# Side-chain replacements in an antibody against a Bacillaceae thioesterase

The starting design is an antibody Fv modelled against acyl-CoA thioester hydrolase/thioesterase-3 from Bacillaceae, where it covers a patch rich in lysine and arginine.

Starting design: VH: QVQLVQSGAEVKKPGSSVKVSCKASGGSISNNTVHWVRQAPGQGLEWMGEIDLIRDRIDYNQRFKGRVTITADESTSTAYMELSSLRSEDTAVYYCARNGYTRSWDEIAIWGQGTLVTVSS VL: DIVMTQTPLSLSVTPGQPASISCRSSQSLSLDGLNTDLHWYLQKPGQSPQLLIYEASNRASGVPDRFSGSGSGTDFTLKISRVEAEDVGVYYCMQTLAYPDTFGQGTKLEIK

Target: MITYTEVEVKEEDIDEVGHVNNSVFVTYLEKGRGHWYREAGLSFADMAEQNLGTVVVRLDISFQKEARLGEQLRIKTKPVKIGRKSFTFEQTIMNEKEEGILEGTVVNVMFDKEARKSTAIAKEIIQCFP

Co-folded model of the target and the binder:
Amino acid sequence: MITYTEVEVKEEDIDEVGHVNNSVFVTYLEKGRGHWYREAGLSFADMAEQNLGTVVVRLDISFQKEARLGEQLRIKTKPVKIGRKSFTFEQTIMNEKEEGILEGTVVNVMFDKEARKSTAIAKEIIQCFP
Amino acid sequence: QVQLVQSGAEVKKPGSSVKVSCKASGGSISNNTVHWVRQAPGQGLEWMGEIDLIRDRIDYNQRFKGRVTITADESTSTAYMELSSLRSEDTAVYYCARNGYTRSWDEIAIWGQGTLVTVSS
Amino acid sequence: DIVMTQTPLSLSVTPGQPASISCRSSQSLSLDGLNTDLHWYLQKPGQSPQLLIYEASNRASGVPDRFSGSGSGTDFTLKISRVEAEDVGVYYCMQTLAYPDTFGQGTKLEIK
Repeated sequence: MITYTEVEVKEEDIDEVGHVNNSVFVTYLEKGRGHWYREAGLSFADMAEQNLGTVVVRLDISFQKEARLGEQLRIKTKPVKIGRKSFTFEQTIMNEKEEGILEGTVVNVMFDKEARKSTAIAKEIIQCFP
Repeated sequence: QVQLVQSGAEVKKPGSSVKVSCKASGGSISNNTVHWVRQAPGQGLEWMGEIDLIRDRIDYNQRFKGRVTITADESTSTAYMELSSLRSEDTAVYYCARNGYTRSWDEIAIWGQGTLVTVSS
Repeated sequence: DIVMTQTPLSLSVTPGQPASISCRSSQSLSLDGLNTDLHWYLQKPGQSPQLLIYEASNRASGVPDRFSGSGSGTDFTLKISRVEAEDVGVYYCMQTLAYPDTFGQGTKLEIK
């Protein structure tokens, strides 16, 4: 299952040089994954009710192009690899001209909040991986 | 407390199939993961696959994919492993095993007694 | 597949002396940074394997405290502080980070 998440660049997203801060792009990627989890039927709220969460253990990002105030960005979230406790997305951010802003690989681990350990991946996520 | 009791030893011809059963007593396979591990004579342990009955997920060691089928019947607390197109190198003791004592669910803690499968002409 | 390499493959120990078994993985088993998916088993002669240590360092229920596990990343060690006659058998490490689960080759421990 692939999701597309729309975000608009807001004033609080802009650094002193007038473009989106690299750390804000990481926040956009998380928003994309949040949308993906919701479409899988396991929102962050649903995870919290089950004492589950996700932990990003690897984030490999290439920043390709700046983004500025008012731009409409699209985050693509694509599931690519699933293990017992870990699962990987490829995520891209494109602008309205379909130019690549960012490409990344994000490795996540399913987290048991009570035990504070990695745990097996929730069924809702498994069912949405190829 | 929980015991896994496997079906008895079998002698099979090359090209046939074997189905080994694994019954839980004093407990259940429901809400657990059942693993299958084999050991050829004088050899080490080899993981064949698992059935996760919490997440409805079955995973096979790819070297056996296409020949191994893992199933479970929760009403009888019994898991099964079927190995098809048997070869002489499939002669081994076949173990079923279950997750045990931690919330990680991936350590194999409770083992059946093993089932010897002998493949000979 | 993650390759698990045990050393030594055979150990002969005088009763009461310590023993140490090494296990090395081809990849880090601490990918999540929260727990280590490395477990140790003993297979006594004629028996099924039994869990000794889970997640690198935790003793399974009923396992004597002379057994201890340590390590992280790719390098792991099982130690027996004082070997007893009942410790005879083959010791295996196993990883559960990635499918397929894989075992080391085994280390045969004998009494000298």

Every structure and binding outcome here is a computational prediction, not a measurement. Numbering runs sequentially along each chain and follows no antibody scheme.

Target R84 forms salt bridges with heavy-chain E50 and light-chain D101, while target K85 pairs with heavy-chain D106 and light-chain D37. CDR-L1 lies across target V57, V109, F111, K117 and S118, and CDR-H2 reaches the target helix bearing K123 and I126. Each step is compared with the parent, the best design so far.

## Step 1: Light-chain D32S

Q: Light-chain D32, in CDR-L1, rests against target V109 and hydrogen-bonds to target S118. What does serine do here?

A: Predicted affinity is about the same, so the parent stays. Serine only grazes target V57, suggesting that the aspartate's contacts bring little net benefit.

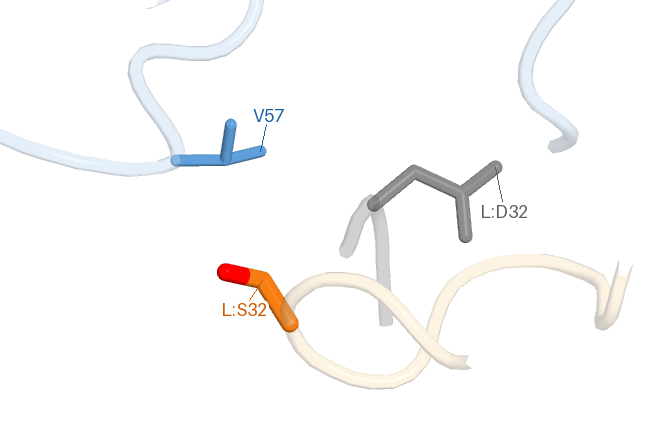
Light-chain D32S near target V57, with the parent overlaid on the new pose, the old side chain gray, the new one orange and the target blue. These views use one predicted model apiece and draw its polar contacts as dashes; the description keeps to bonds found in a majority of the models.

## Step 2: Light-chain D32G

Q: What if the same aspartate, touching target V109 and S118, becomes glycine?

A: Predicted affinity rises, and D32G is carried forward. Glycine merely brushes target V57, while light-chain L34 trades its contact with target K117 for V109, and light-chain E55 settles against target K117. Since serine also removes the charge, the gain may come from glycine's small size or backbone freedom.

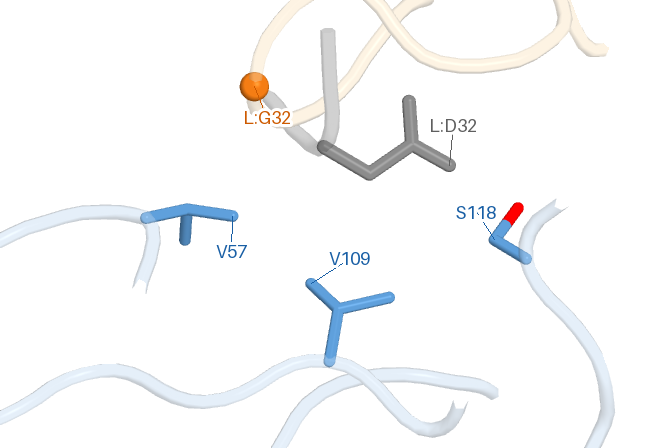
Light-chain D32G with target V57, V109 and S118.

## Step 3: Light-chain D37N

Q: Light-chain D37, in CDR-L1, forms a salt bridge with target K85. How does neutral asparagine compare?

A: It is predicted to be tolerated, and the parent is unchanged. Asparagine hydrogen-bonds to target K85, and several contacts shift elsewhere. A polar partner for this lysine seems sufficient, even without a charge.

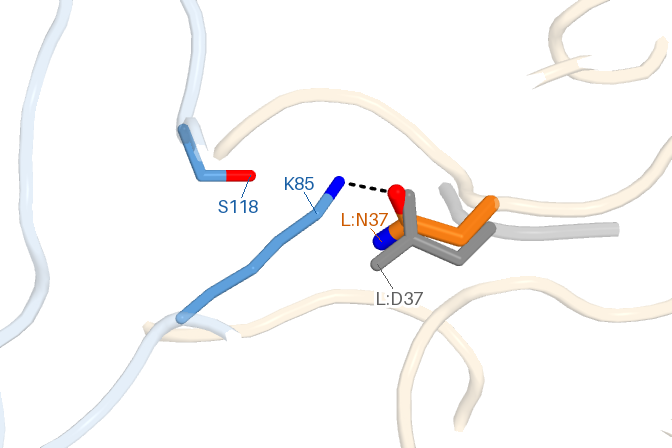
Light-chain D37N with target K85 and S118.

## Step 4: Light-chain T96R

Q: Light-chain T96, in CDR-L3, hydrogen-bonds through its backbone to target R84. What follows from putting arginine there?

A: The prediction comes out level, so threonine stays. The backbone bond persists, and the new arginine lies against target R84. Added packing may offset the repulsion between like charges.

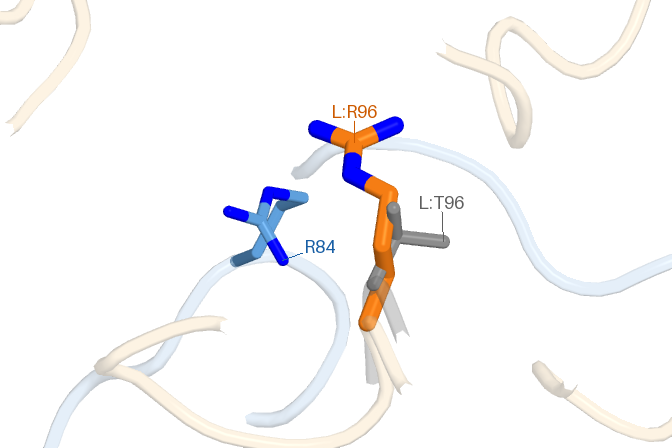
Light-chain T96R with target R84.

## Step 5: Light-chain Y99F

Q: Light-chain Y99, in CDR-L3, leans on target loop residues G83 and R84. What happens with phenylalanine, which lacks the hydroxyl?

A: Predicted affinity hardly moves, and the parent is kept. Phenylalanine touches the same residues, so the ring probably does the work.

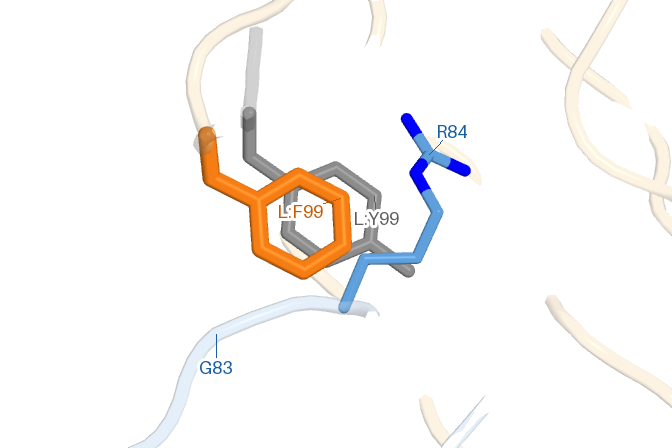
Light-chain Y99F with target G83 and R84.

## Step 6: Light-chain N35Y

Q: Light-chain N35, in CDR-L1, touches target K117 and hydrogen-bonds to both the backbone and side chain of target S118. How does tyrosine fare?

A: It is predicted to be severely damaging and is dropped. The complex has no reliable modelled arrangement, so new contacts cannot be described. The bulky ring plausibly cannot fit where the compact amide makes its bonds.

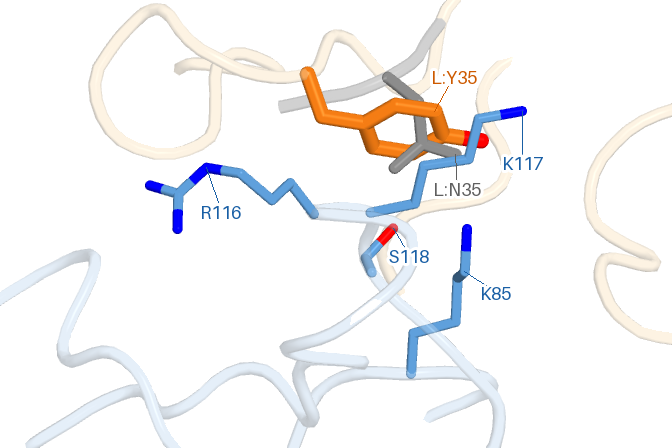
Light-chain N35Y with target K85, R116, K117 and S118.

## Step 7: Light-chain L34M

Q: Light-chain L34, in CDR-L1, nestles against target V109, F111 and S118. What does methionine change?

A: The replacement is predicted to be tolerated but is not adopted. Methionine keeps those contacts and also reaches target V55. Either hydrophobic side chain appears to suit this largely nonpolar patch.

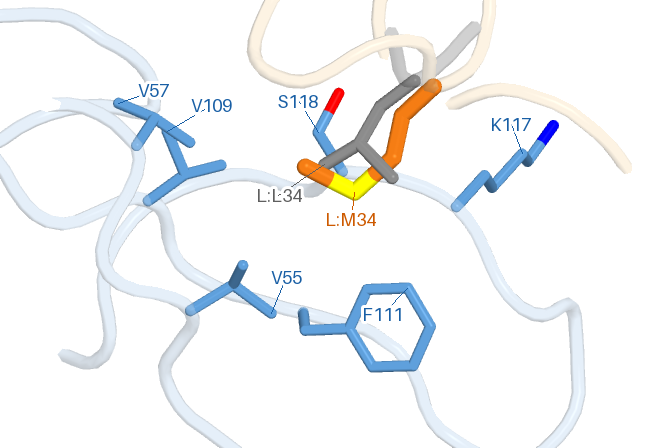
Light-chain L34M with target V55, V57, V109, F111, K117 and S118.

## Step 8: Heavy-chain R55M

Q: Heavy-chain R55, in CDR-H2, lies along target A120 and I126. What is the effect of methionine?

A: Predicted affinity falls, so arginine stays. Methionine touches target A122 instead, amid other shifts across the interface. Arginine's reach or polar tip may matter, although it makes no steady hydrogen bond to the target in this parent.

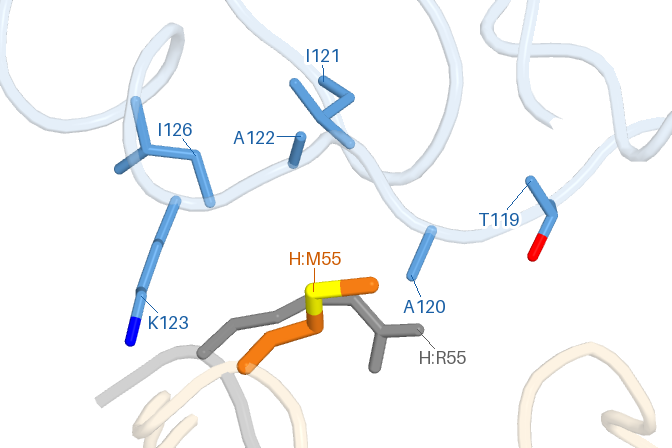
Heavy-chain R55M with target T119 through K123 and I126.

## Step 9: Light-chain N35A

Q: Light-chain N35 contacts target K117 and bonds to target S118. How does the smaller alanine compare?

A: It comes out behind in the prediction and is set aside. Alanine scarcely reaches either residue, though light-chain L34 gains contact with target V55. With both a small and a large replacement losing ground, the amide's hydrogen bonds look important.

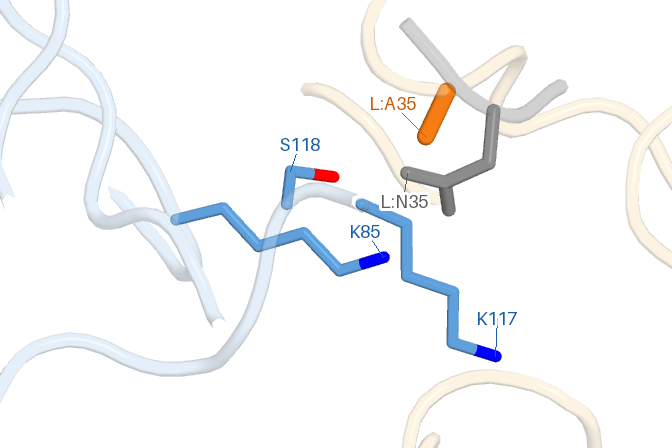
Light-chain N35A with target K85, K117 and S118.

## Step 10: Heavy-chain R55V

Q: What if heavy-chain R55, against target A120 and I126, becomes a short, branched valine?

A: This is predicted to weaken binding, and the parent stands. Valine contacts target K123 and I126, and CDR-H3 gains hydrogen bonds. As with methionine, nonpolar contact seems a poor substitute for a long, charged side chain.

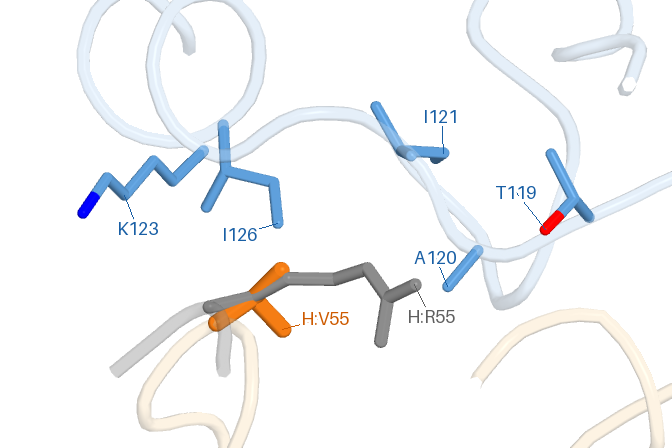
Heavy-chain R55V with target T119, A120, I121, K123 and I126.

## Step 11: Heavy-chain N32Y

Q: Heavy-chain N32, in CDR-H1, has no lasting contact with the target. What does tyrosine do there?

A: Predicted affinity is higher, and N32Y joins the parent. Tyrosine makes no lasting contact either, but heavy-chain R55 gains hydrogen bonds to target T119 and the A120 backbone, and heavy-chain R103 bonds to the target Q50 backbone. The effect may be indirect, as the residue's own contacts do not explain it.

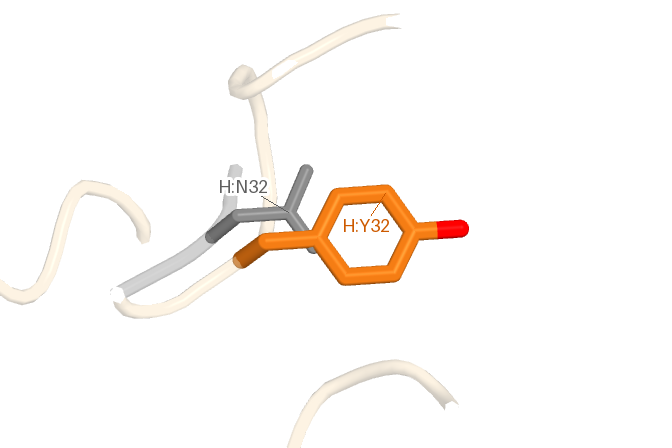
Heavy-chain N32Y, with no target residue near enough to show.

## Step 12: Light-chain D37T

Q: Light-chain D37 still pairs with target K85. How does threonine fare in its place?

A: Predicted affinity is lower, so aspartate remains. Threonine makes only glancing contact with the lysine. Given that neutral asparagine is tolerated, the likely problem is insufficient reach for a polar bond.

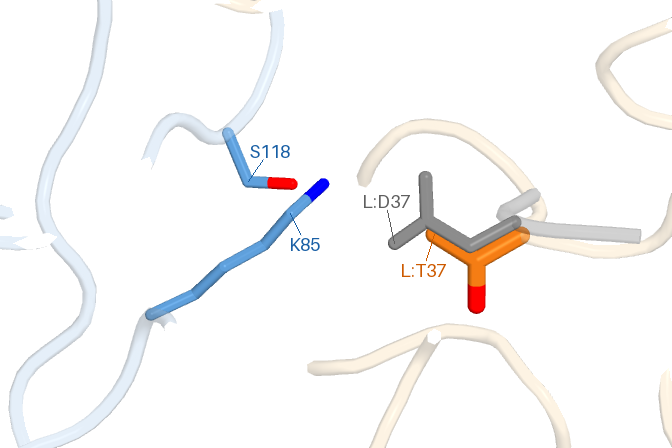
Light-chain D37T with target K85 and S118.

## Step 13: Light-chain D101L

Q: Light-chain D101, in CDR-L3, forms a salt bridge with target R84. What happens with nonpolar leucine?

A: It comes out far ahead in the prediction and is carried forward. Leucine rests against target R84, which keeps its salt bridge to heavy-chain E50 and gains one to heavy-chain D106. With other acids available, the arginine may profit more from a hydrophobic neighbour than from additional negative charge.

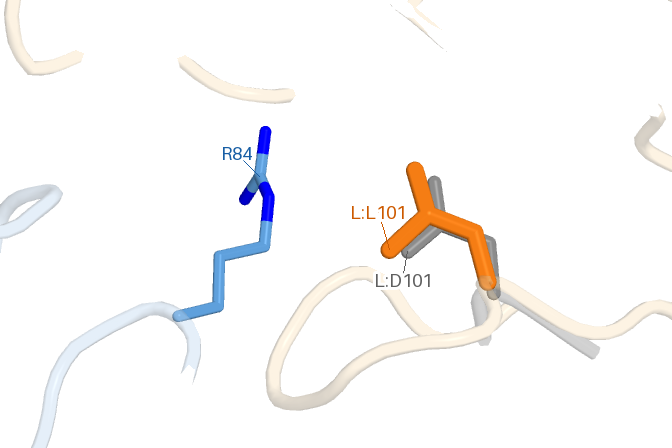
Light-chain D101L with target R84.

## Step 14: Heavy-chain R103S

Q: Heavy-chain R103, in CDR-H3, pairs with target D112, touches target L52 and hydrogen-bonds to the target Q50 and N51 backbones. Its own backbone bonds to target T119. What does serine change?

A: Predicted affinity holds roughly steady, and the parent stays. Serine only skims target D112 and A115. The contacts do not explain why so large a loss costs so little.

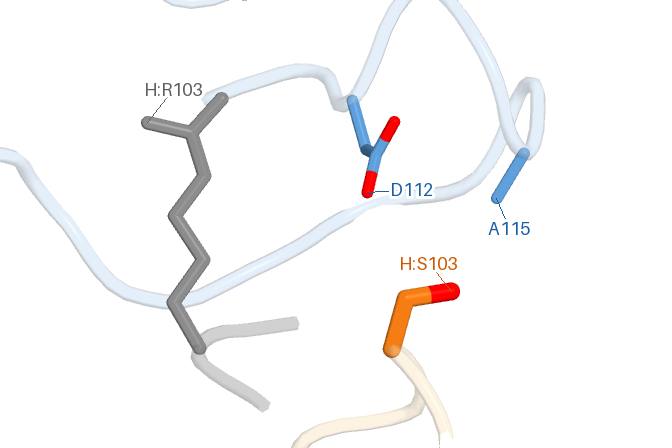
Heavy-chain R103S with target D112 and A115, the parent overlaid on the new pose.

## Step 15: Light-chain T96W

Q: Light-chain T96 bonds to target R84 through its backbone. How does tryptophan compare?

A: Predicted affinity falls sharply, and the replacement is discarded. Tryptophan keeps the bond and presses against target R84, but light-chain L101 loses its contact there. The rigid ring may displace useful packing, whereas flexible arginine is tolerated, albeit in a parent without that leucine.

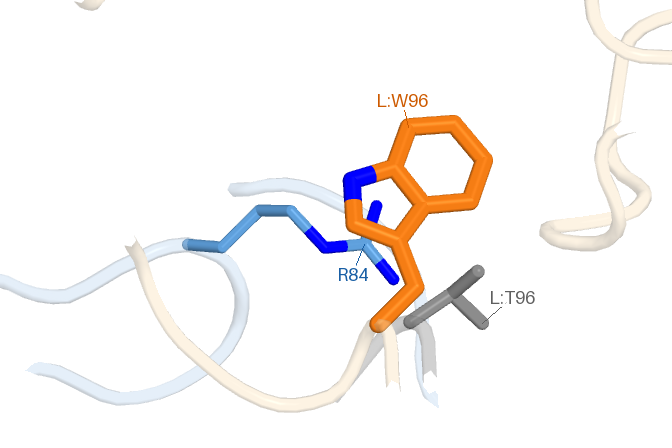
Light-chain T96W with target R84.

## Step 16: Heavy-chain S104Y

Q: Heavy-chain S104, in CDR-H3, hydrogen-bonds to target D112 and T119 and, through its backbone, to target K117. What is the effect of tyrosine?

A: It is predicted to be damaging, so serine is kept. Tyrosine lies against target D112 and A115 without those bonds. Its hydroxyl probably sits too far from the backbone to stand in for serine's.

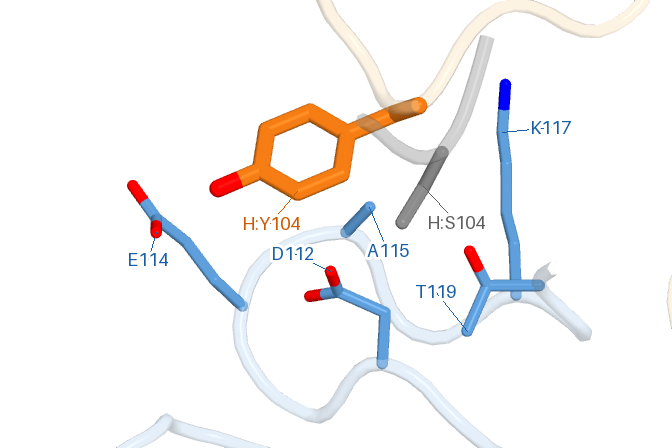
Heavy-chain S104Y with target D112, E114, A115, K117 and T119.

## Step 17: Heavy-chain W105Y

Q: Heavy-chain W105, in CDR-H3, just brushes target K117. What follows from a switch to tyrosine?

A: It is predicted to be tolerated, leaving the parent in place. Tyrosine makes fuller contact with target K117, but either aromatic ring seems adequate.

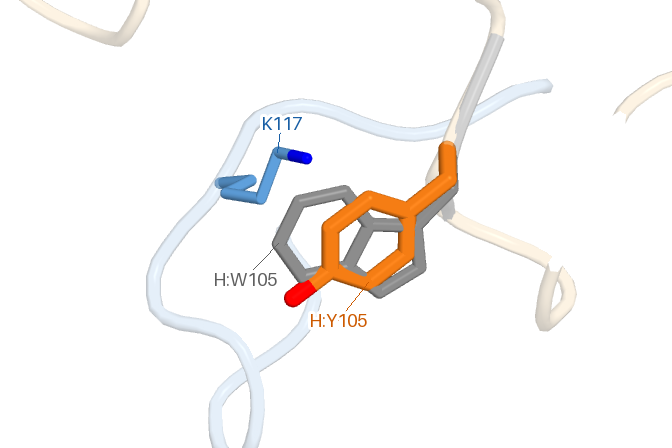
Heavy-chain W105Y with target K117.

## What the target wants

The best design combines light-chain D32G + D101L with heavy-chain N32Y, and its predicted affinity is far higher than that of the start.

Final design: VH: QVQLVQSGAEVKKPGSSVKVSCKASGGSISNYTVHWVRQAPGQGLEWMGEIDLIRDRIDYNQRFKGRVTITADESTSTAYMELSSLRSEDTAVYYCARNGYTRSWDEIAIWGQGTLVTVSS VL: DIVMTQTPLSLSVTPGQPASISCRSSQSLSLGGLNTDLHWYLQKPGQSPQLLIYEASNRASGVPDRFSGSGSGTDFTLKISRVEAEDVGVYYCMQTLAYPLTFGQGTKLEIK

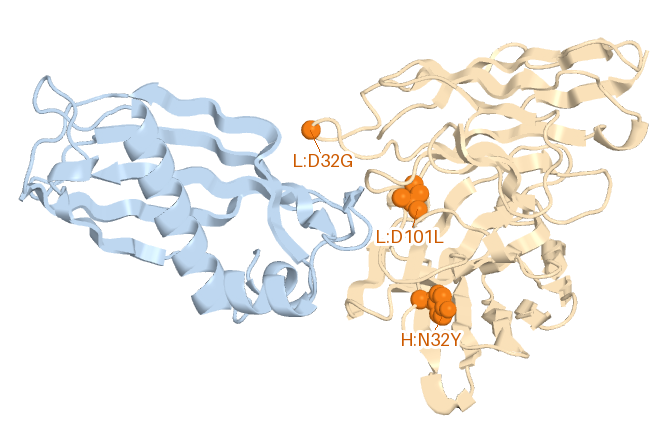
The final complex, with the target pale blue, the antibody pale orange and the side chains that differ from the start as orange spheres.

Around target R84, the predictions favor a mix of charge and packing: acids at heavy-chain 50 and 106, an aromatic ring at light-chain 99 and leucine at light-chain 101. Target K85 is best served by a polar partner that reaches it, either aspartate or asparagine at light-chain 37.

Along target D112 to A120, they favor compact hydrogen-bonding residues at light-chain N35 and heavy-chain S104, together with the long, charged heavy-chain R55. Leucine or methionine at light-chain 34 suits target V109 and F111. Light-chain G32 and heavy-chain Y32 are predicted to be advantageous despite little direct contact, while the well-connected heavy-chain R103 can give way to serine.

The predictions argue against tyrosine or alanine at light-chain 35, threonine at light-chain 37, tryptophan at light-chain 96, methionine or valine at heavy-chain 55, and tyrosine at heavy-chain 104.